# Reshaping a minibinder against an AbiEii/AbiGii family nucleotidyl transferase

The surface this binder covers is a patchwork of helices, loops and strands, with nonpolar side chains lying among charged ones. It belongs to a nucleotidyl transferase of the AbiEii/AbiGii toxin family from Gemmatimonadota. Every structure and binding verdict here comes from computation rather than experiment.

Target sequence: MTEPSLLELFVRPIATTEIPYFVTGGVATIVYGEPRFTRDIDLVLAVQPVDAVRFLALWPPAEFAVPPPEAFEAETARARHGHFNLIHMETGLVADCYVAGDDPLHAWAFEHVRSFQVGDIGVRVAPVEYVIVRKLSYFTQSGSTRHLEDIARMCRVQGDRIDAASIERWAVELDVLPAWRRARNLDPDSL

The starting minibinder has 64 residues: RELEELLEYYEETVEEYLEMIEDTDDEEDRKQLKQNMDIFIEFFRAILEEELEEEGFDEEDYYQ

Structure prediction before any mutation:
């Protein structure tokens, strides 16, 4: 018997619904080319306050710690930066859930999600360009070269599948274009 | 997107995970690293199947 995975615990229940979502963060980085240790899964969810009952019911209270309905409603009502956690109590594994809100980068990512069939779970993953743009922001904030290394590896692995024009547009919008130019110089095989 | 490049990437990535696991003493962290590697392996299998279908090659035909 294997312990349940992040996908089994946190993606399978959402995938039984029509709620739009995508996986991002560390698990998406694993998908696009970087070995990574993570105990959490990052999800962007198109949820509204009206979804509280049906969404929170997906998580049996004997197994999961979830926000109270009032907290869920408050966070999902925010236009930006709404967020909450789900915790599988036995394992300590966590879903970090981000509310899509009206953020245009989230809207763009939803238009370009990638779908994978992983065993019997259909999994929606952020486009690699979204993952790269977020890592550019993290590099600009922290200065950690690990983010640039992650980006360079993803560029090498994905090759021509990367839409560099979209990354550049978002990098300009988010004021992280110098970081993107630097990341491209680490991988001369990128287009 | 050549098959050879994809398999080389797979081997490098699995090797990196195995080194991370070997270098980790904490039992719970080792378990989690193994789960992270299994996630990669499952996604790689899905990517490989997609690539072979685009080329008209199906792994199931190999075992008829």
């Amino acid at each position: 018997m294997t312990e349940p995975s992040l996908l089994e615990l946190f993606v399978r229940p959402i995938a039984t619904t029509e709620i739009p979502y995508f996986v991002t963060g560390g698990v998406a980085t694993i998908v696009y080319g970087e070995p990574r240790f993570t105990r959490d899964i990052d999800l962007v969810l198109a949820v509204q306050p009206v979804d509280a009952v049906r969404f929170l019911a997906l998580w049996p209270p004997a197994e999961f710690a979830v926000p109270p309905p009032e907290a869920f409603e408050a966070e999902t009502a925010r236009a930006r930066h709404g967020h909450f956690n789900l915790i599988h109590m036995e394992t300590g594994l966590v879903a970090d859930c981000y509310v899509a809100g009206d953020d245009p980068l989230h809207a763009w990512a939803f238009e370009h999600v990638r779908s994978f069939q992983v065993g019997d779970i259909g999994v929606r993953v952020a486009p690699v360009e979204y993952v790269i743009v977020r890592k550019l922001s993290y590099f600009t904030q922290s200065g950690s070269t690990r983010h640039l290394e992650d980006i360079a590896r993803m560029c090498r692995v994905q090759g021509d599948r990367i839409d560099a024009a979209s990354i550049e547009r978002w990098a300009v919008e988010l004021d992280v274009l110098p970081a993107w130019r630097r990341a491209r110089n680490l991988d001369p095989d990128s287009l | 997107r050549e098959l050879e490049e994809l398999l080389e990437y797979y081997e490098e990535t699995v090797e990196e995970y195995l080194e991370m696991i070997e270098d980790t003493d904490d039992e719970e962290d080792r378990k989690q690293l193994k789960q992270n590697m299994d996630i990669f392996i499952e996604f790689f299998r899905a990517i490989l199947e997609e690539e072979l279908e685009e080329e008209g090659f199906d792994e199931e035909d190999y075992y008829q």

Each variant mutates the best design so far and is compared with it. Mutations are carried forward only where stated.

## 1. E42->M

Problem: Binder E42, in helix 2, rests against target V118. Does E42->M confer improved recognition of the target?

Solution: No; predicted recognition is essentially unaffected. Methionine also meets target V118, and binder I39 gains contact with target L7. A flexible nonpolar chain apparently offers little over glutamate here.

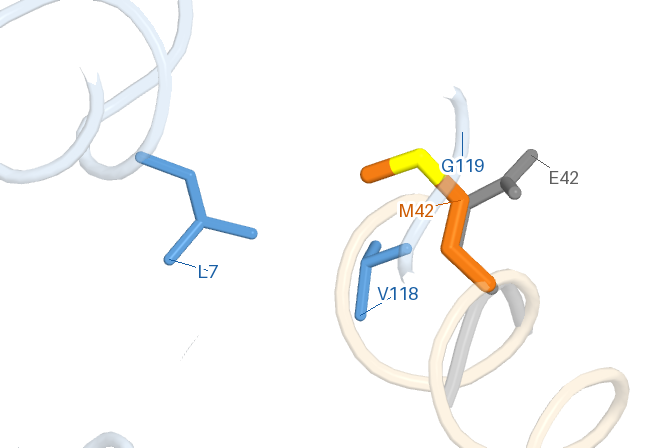
E42->M is shown near target L7, V118 and G119, with the old side chain gray, the new one orange and target residues blue. The close-ups each come from a single predicted structure, whose polar contacts are dashed; the description keeps to bonds found in a majority of the models.

## 2. E42->Y

Problem: Binder E42 again starts out against target V118. Is binding gained or reduced with E42->Y?

Solution: Reduced, by prediction. The model cannot place this variant reliably, so its contacts are unknown. A large, rigid ring may be hard to accommodate here.

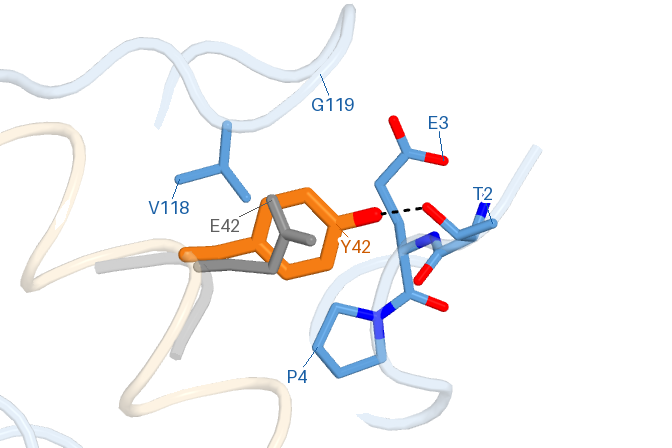
E42->Y is shown with target E3, P4 and V118.

## 3. F40->M/E50->K

Problem: In helix 2, binder F40 touches target I30, and binder E50 forms a salt bridge with target R114. Does the F40->M/E50->K variant represent an improvement in binding?

Solution: No; predicted binding is neither better nor worse. Methionine keeps the contact with target I30, while lysine trades the salt bridge for a hydrogen bond to the backbone of target S115. Binder I39 also reaches target L7, so gains and losses may cancel.

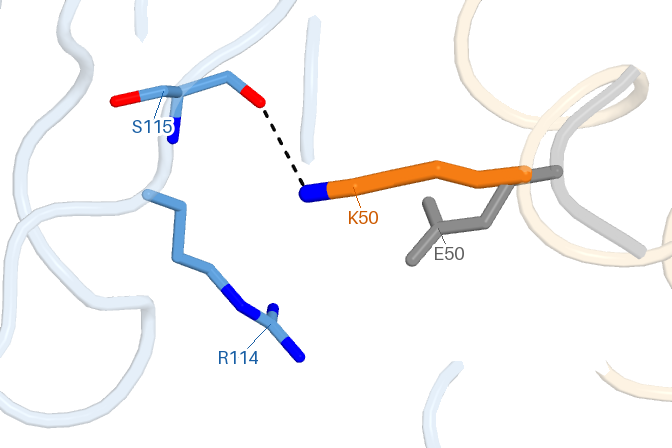
E50->K is shown with target R114 and S115.

## 4. E12->R/F40->V

Problem: Binder E12, in helix 1, grazes target R156, while binder F40 lies against target I30. Does E12->R/F40->V confer improved recognition?

Solution: No; modelled recognition stays about level. Arginine finds no lasting partner, and valine still reaches target I30. Elsewhere, binder Y9, Y17 and I39 gain contacts, while binder E51 loses its salt bridge to target R161. Position 40 seems to accept several nonpolar shapes, though neither replacement is tested alone.

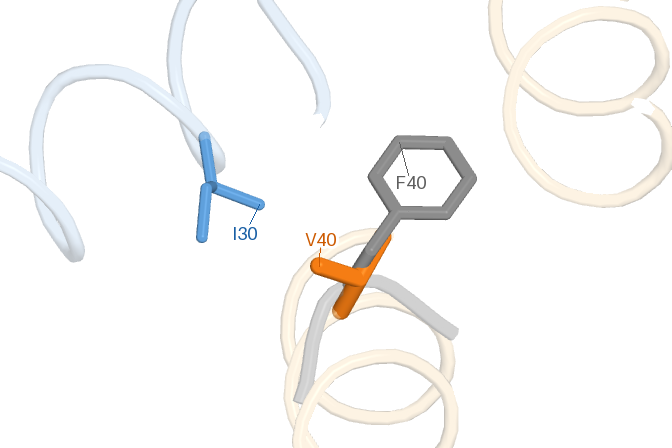
F40->V is shown beside target I30.

## 5. T13->G

Problem: Binder T13, in helix 1, sits against target P35. Is binding gained or reduced with T13->G?

Solution: Gained, by prediction, and the mutation is carried forward. Glycine only brushes target P35, but binder M20 now meets that proline, binder Y17 lies against target R36, and binder D29 forms a salt bridge with target R39. Binder Y9 loses contact with target G33. Although glycine usually costs helix stability, removing the side chain may let its neighbours settle closer to this target loop.

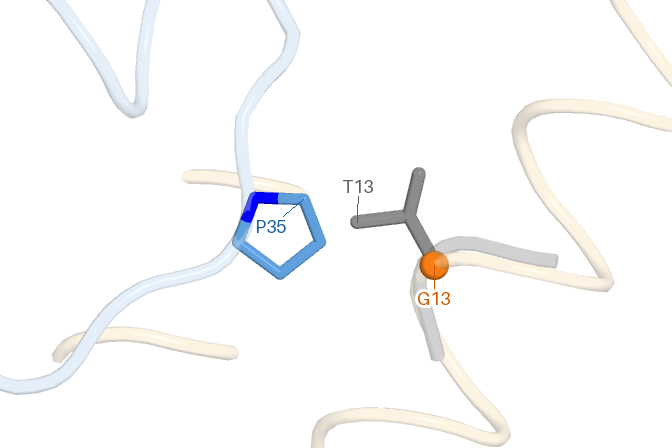
T13->G is shown beside target P35.

## 6. F44->I

Problem: Binder F44, in helix 2, leans on target V157. Does the F44->I variant represent an improvement in binding?

Solution: No, a predicted regression. Isoleucine makes no consistent target contact, and binder E54 loses its salt bridge to target R161. The shorter side chain probably cannot span the gap that the ring fills.

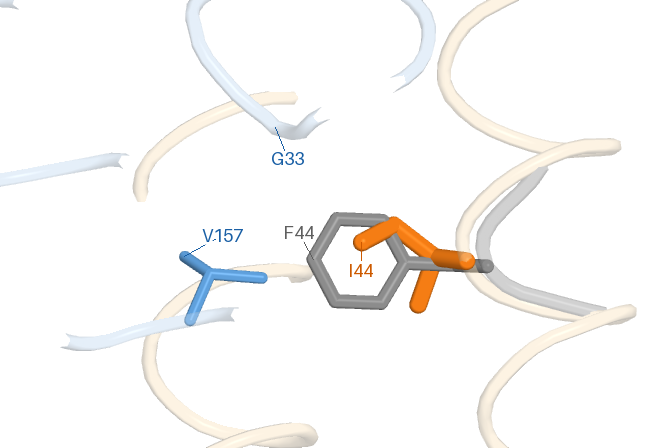
F44->I is shown with target G33 and V157.

## 7. K31->H/Q32->W

Problem: In helix 2, binder K31 forms a salt bridge with target E3. Binder Q32 touches target F37, R39 and L93 and hydrogen-bonds to the backbone of target T38. Does K31->H/Q32->W confer improved recognition?

Solution: No; computed recognition is much the same. Histidine still touches target E3, and tryptophan spreads across target E3, F37, R39, T91 and L93. Both original polar links disappear, as does binder D29's salt bridge to target R39. Broader contact may simply offset those losses.

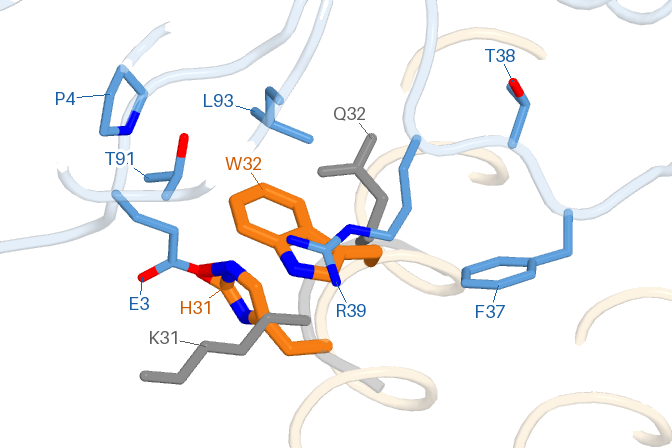
K31->H/Q32->W is shown with target E3, F37, T38, R39, T91 and L93.

## 8. N36->E

Problem: Binder N36, in helix 2, contacts target I30 and hydrogen-bonds to the backbone of target T38. Is binding gained or reduced with N36->E?

Solution: Reduced, in the model, with no trustworthy arrangement of the complex. Glutamate is longer, charged and lacks asparagine's hydrogen-bond donor, which plausibly makes it a poor fit between target backbone and a nonpolar side chain.

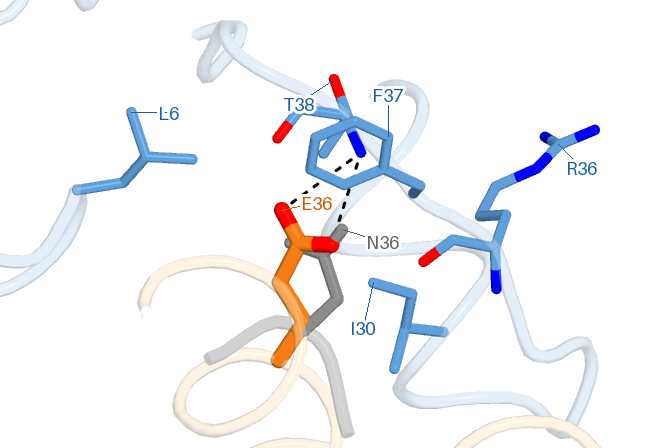
N36->E is shown with target I30, F37 and T38.

## 9. Y17->L

Problem: Binder Y17, in helix 1, lies across target P35 and R36 and hydrogen-bonds to the latter's backbone. Does the Y17->L variant represent an improvement in binding?

Solution: No, a large predicted regression. The binder's placement becomes too uncertain to read contacts from. Leucine may lack the reach and flat face needed to cover this loop.

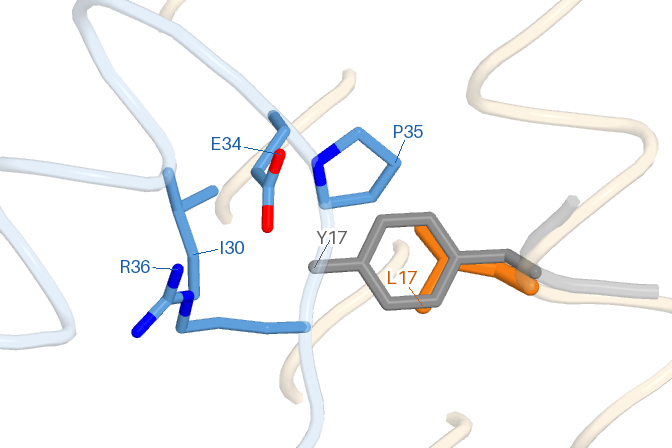
Y17->L is shown with target I30, E34, P35 and R36.

## 10. I47->L

Problem: Binder I47, in helix 2, makes only glancing contact with target Q158. Does I47->L confer improved recognition?

Solution: Yes, predicted recognition improves, and the mutation is kept. Leucine settles against target R161. Moving the branch point outward probably helps it reach the arginine, whose hydrocarbon stem can suit a nonpolar partner.

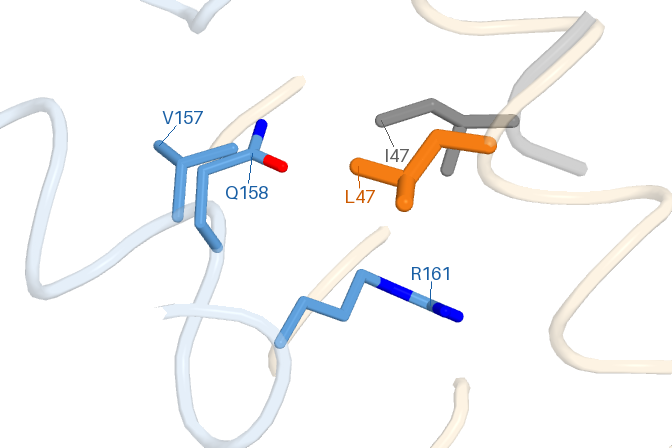
I47->L is shown with target V157, Q158 and R161.

## 11. L33->E

Problem: Binder L33, in helix 2, presses against target F37. Is binding gained or reduced with L33->E?

Solution: Sharply reduced, by prediction. Glutamate still touches target F37, so a missing contact is not the explanation. The likely cost is holding a negative charge against a nonpolar ring, partly away from water.

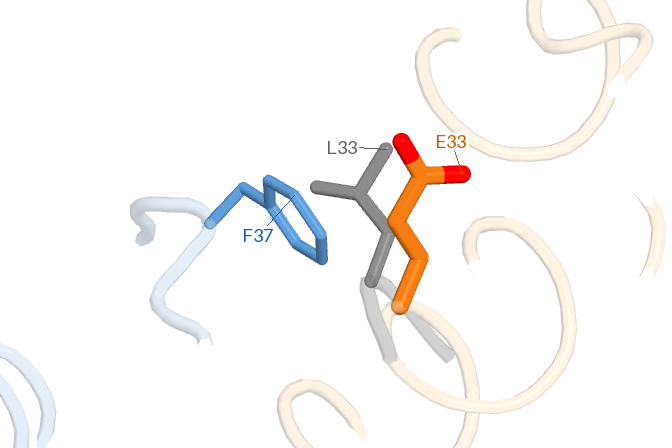
L33->E is shown beside target F37.

## 12. E42->I

Problem: In the best design so far, binder E42 only skims target Q117 and V118. Does the E42->I variant represent an improvement in binding?

Solution: Yes, a predicted improvement, and it is carried forward. Isoleucine only grazes target V118, and binder I39 loses contact with target L7, so the contacts do not explain the gain. A compact, branched nonpolar residue may suit this spot, though methionine and tyrosine were tried in an earlier design.

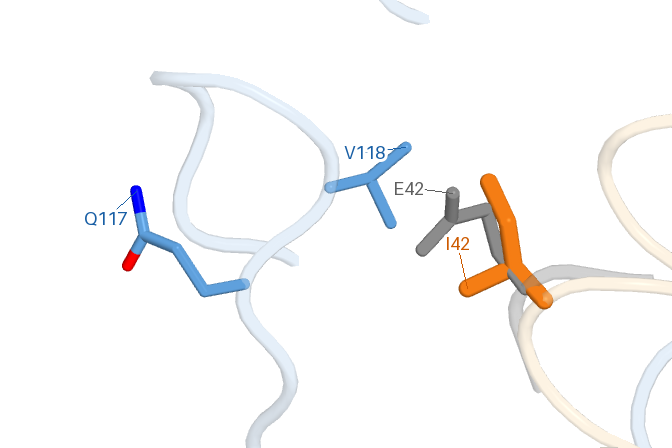
E42->I is shown with target Q117 and V118.

## 13. Y63->L

Problem: Binder Y63, in a loop near the chain's end, has no lasting target contact. Does Y63->L confer improved recognition?

Solution: No; recognition is predicted to be about the same. Leucine finds no partner either, presumably because the position lies away from the interface.

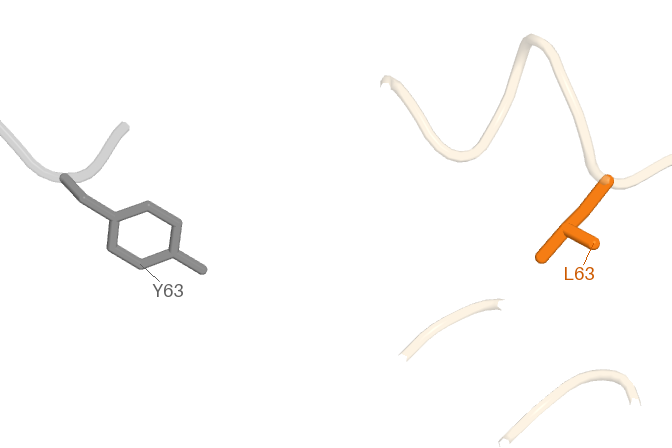
Y63->L is shown with the old binder overlaid on the new pose and no target residue close enough to draw.

## 14. L6->K

Problem: Binder L6, in helix 1, nestles against target V157. Is binding gained or reduced with L6->K?

Solution: Greatly reduced, in the model. Lysine hydrogen-bonds to the backbone of target V157 in place of the nonpolar contact. That bond probably cannot repay the lost packing and the cost of bringing a charge beside valine.

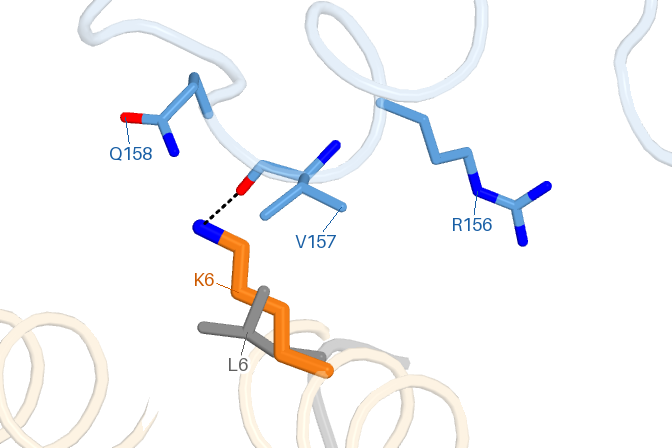
L6->K is shown with target R156, V157 and Q158.

## 15. Q35->H

Problem: Binder Q35, in helix 2, touches target S5 and hydrogen-bonds to the backbone of target E3. Does the Q35->H variant represent an improvement in binding?

Solution: No; expected binding is neither better nor worse. Histidine stays against target S5 but loses the hydrogen bond, and binder M20 leaves target P35. New contacts, including a salt bridge from binder E5 to target R156, may compensate.

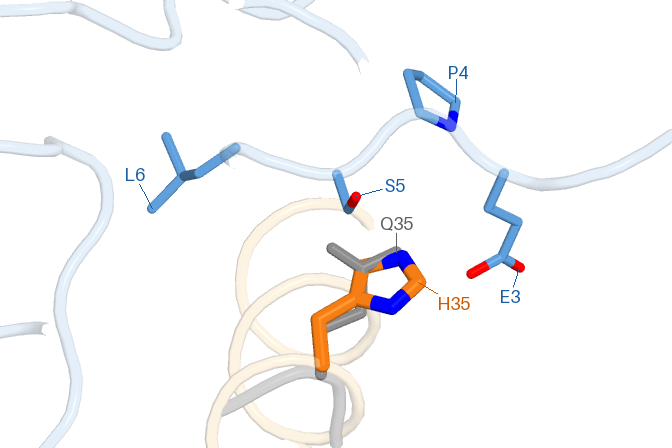
Q35->H is shown with target E3, P4, S5 and L6.

## 16. Y17->F

Problem: Binder Y17 covers target P35 and R36 and hydrogen-bonds to the latter's backbone. Does Y17->F confer improved recognition?

Solution: No; modelled recognition is essentially unaffected. Phenylalanine still covers both residues without the hydrogen bond. Set beside the leucine result, this suggests that the aromatic ring matters much more than the hydroxyl.

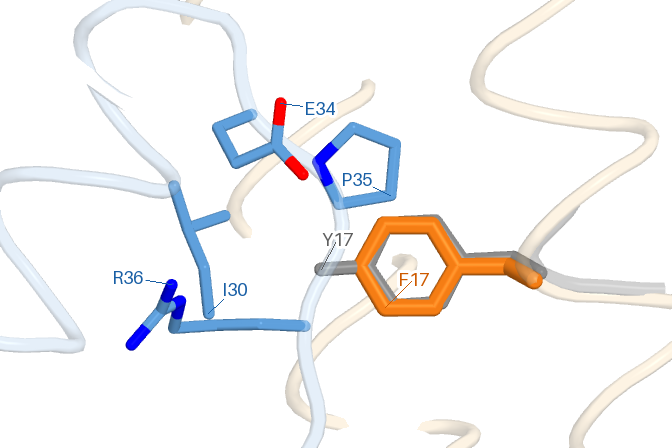
Y17->F is shown with target I30, E34, P35 and R36.

## 17. I39->F

Problem: Binder I39, in helix 2, sits against target I30. Is binding gained or reduced with I39->F?

Solution: Reduced, by prediction. Phenylalanine meets target L7 instead. The ring may be too bulky for isoleucine's place, and its new contact seems a poor substitute.

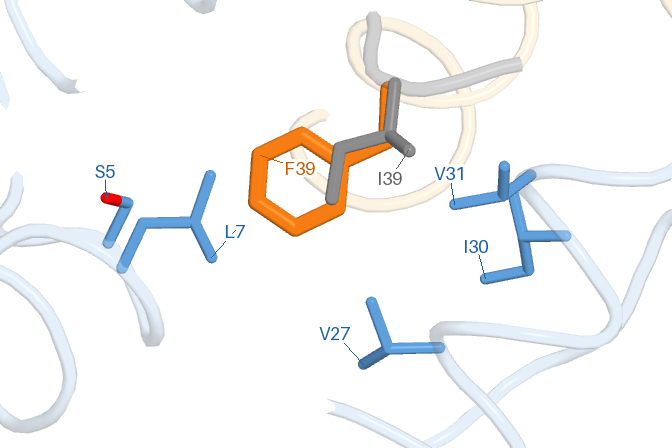
I39->F is shown with target L7, V27, I30 and V31.

## 18. E2->T/A46->I

Problem: Neither binder E2, in the opening loop, nor binder A46, in helix 2, consistently touches the target. Does the E2->T/A46->I variant represent an improvement in binding?

Solution: Yes, a predicted improvement, and both mutations are kept. Isoleucine reaches target F116, while threonine has no regular partner. Binder R1 gains a hydrogen bond to the backbone of target V157, binder Q32 gains contacts with target F37 and T38, and binder K31 loses its salt bridge to target E3. The added nonpolar contact is a plausible contributor, but neither mutation is tested alone.

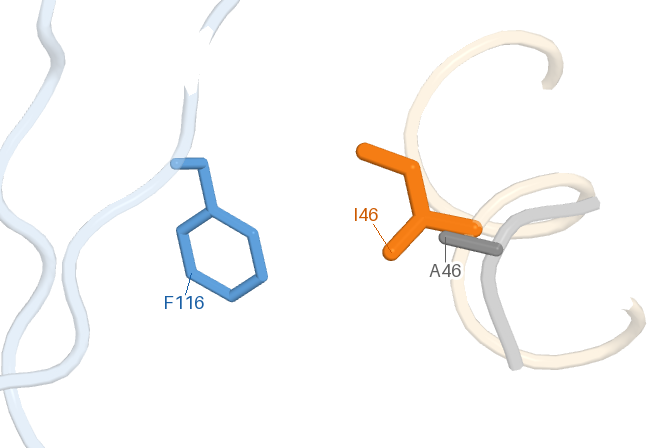
A46->I is shown beside target F116.

## The resulting design

The overall best design has this sequence: RTLEELLEYYEEGVEEYLEMIEDTDDEEDRKQLKQNMDIFIIFFRILLEEELEEEGFDEEDYYQ

It carries E2->T/T13->G/E42->I/A46->I/I47->L and is predicted to bind far better than the start, with a confidently modelled interface.

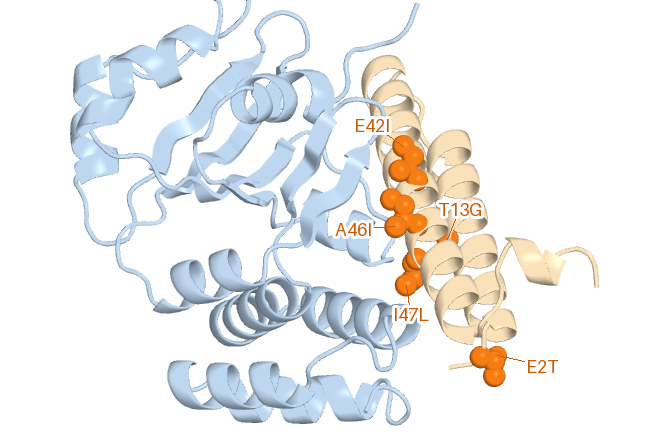
The final complex is shown with the target pale blue, the binder pale orange and side chains that differ from the start as orange spheres.

## What this target wants from a binder

Along the target loop from P35 to R39, the predictions favor an aromatic ring at binder position 17, nonpolar leucine at 33, neutral asparagine at 36 and glycine over threonine at 13.

Around target V157, they favor keeping binder L6 and F44. Target I30 is suited by binder I39 and a nonpolar residue at binder position 40. The target strand bearing F116 and V118 is covered by binder I42, F43 and I46, though only I42 is tested individually. Binder L47 is favored against target R161, where binder E50, E51 and E54 add modelled salt bridges.

The predictions argue against lysine at binder position 6, glutamate at 33 or 36, bulky rings at 39 or 42, and shorter aliphatic replacements for the rings at 17 and 44. Overall, they favor preserving well-fitted nonpolar contacts and leave more freedom to exchange individual salt bridges and hydrogen bonds.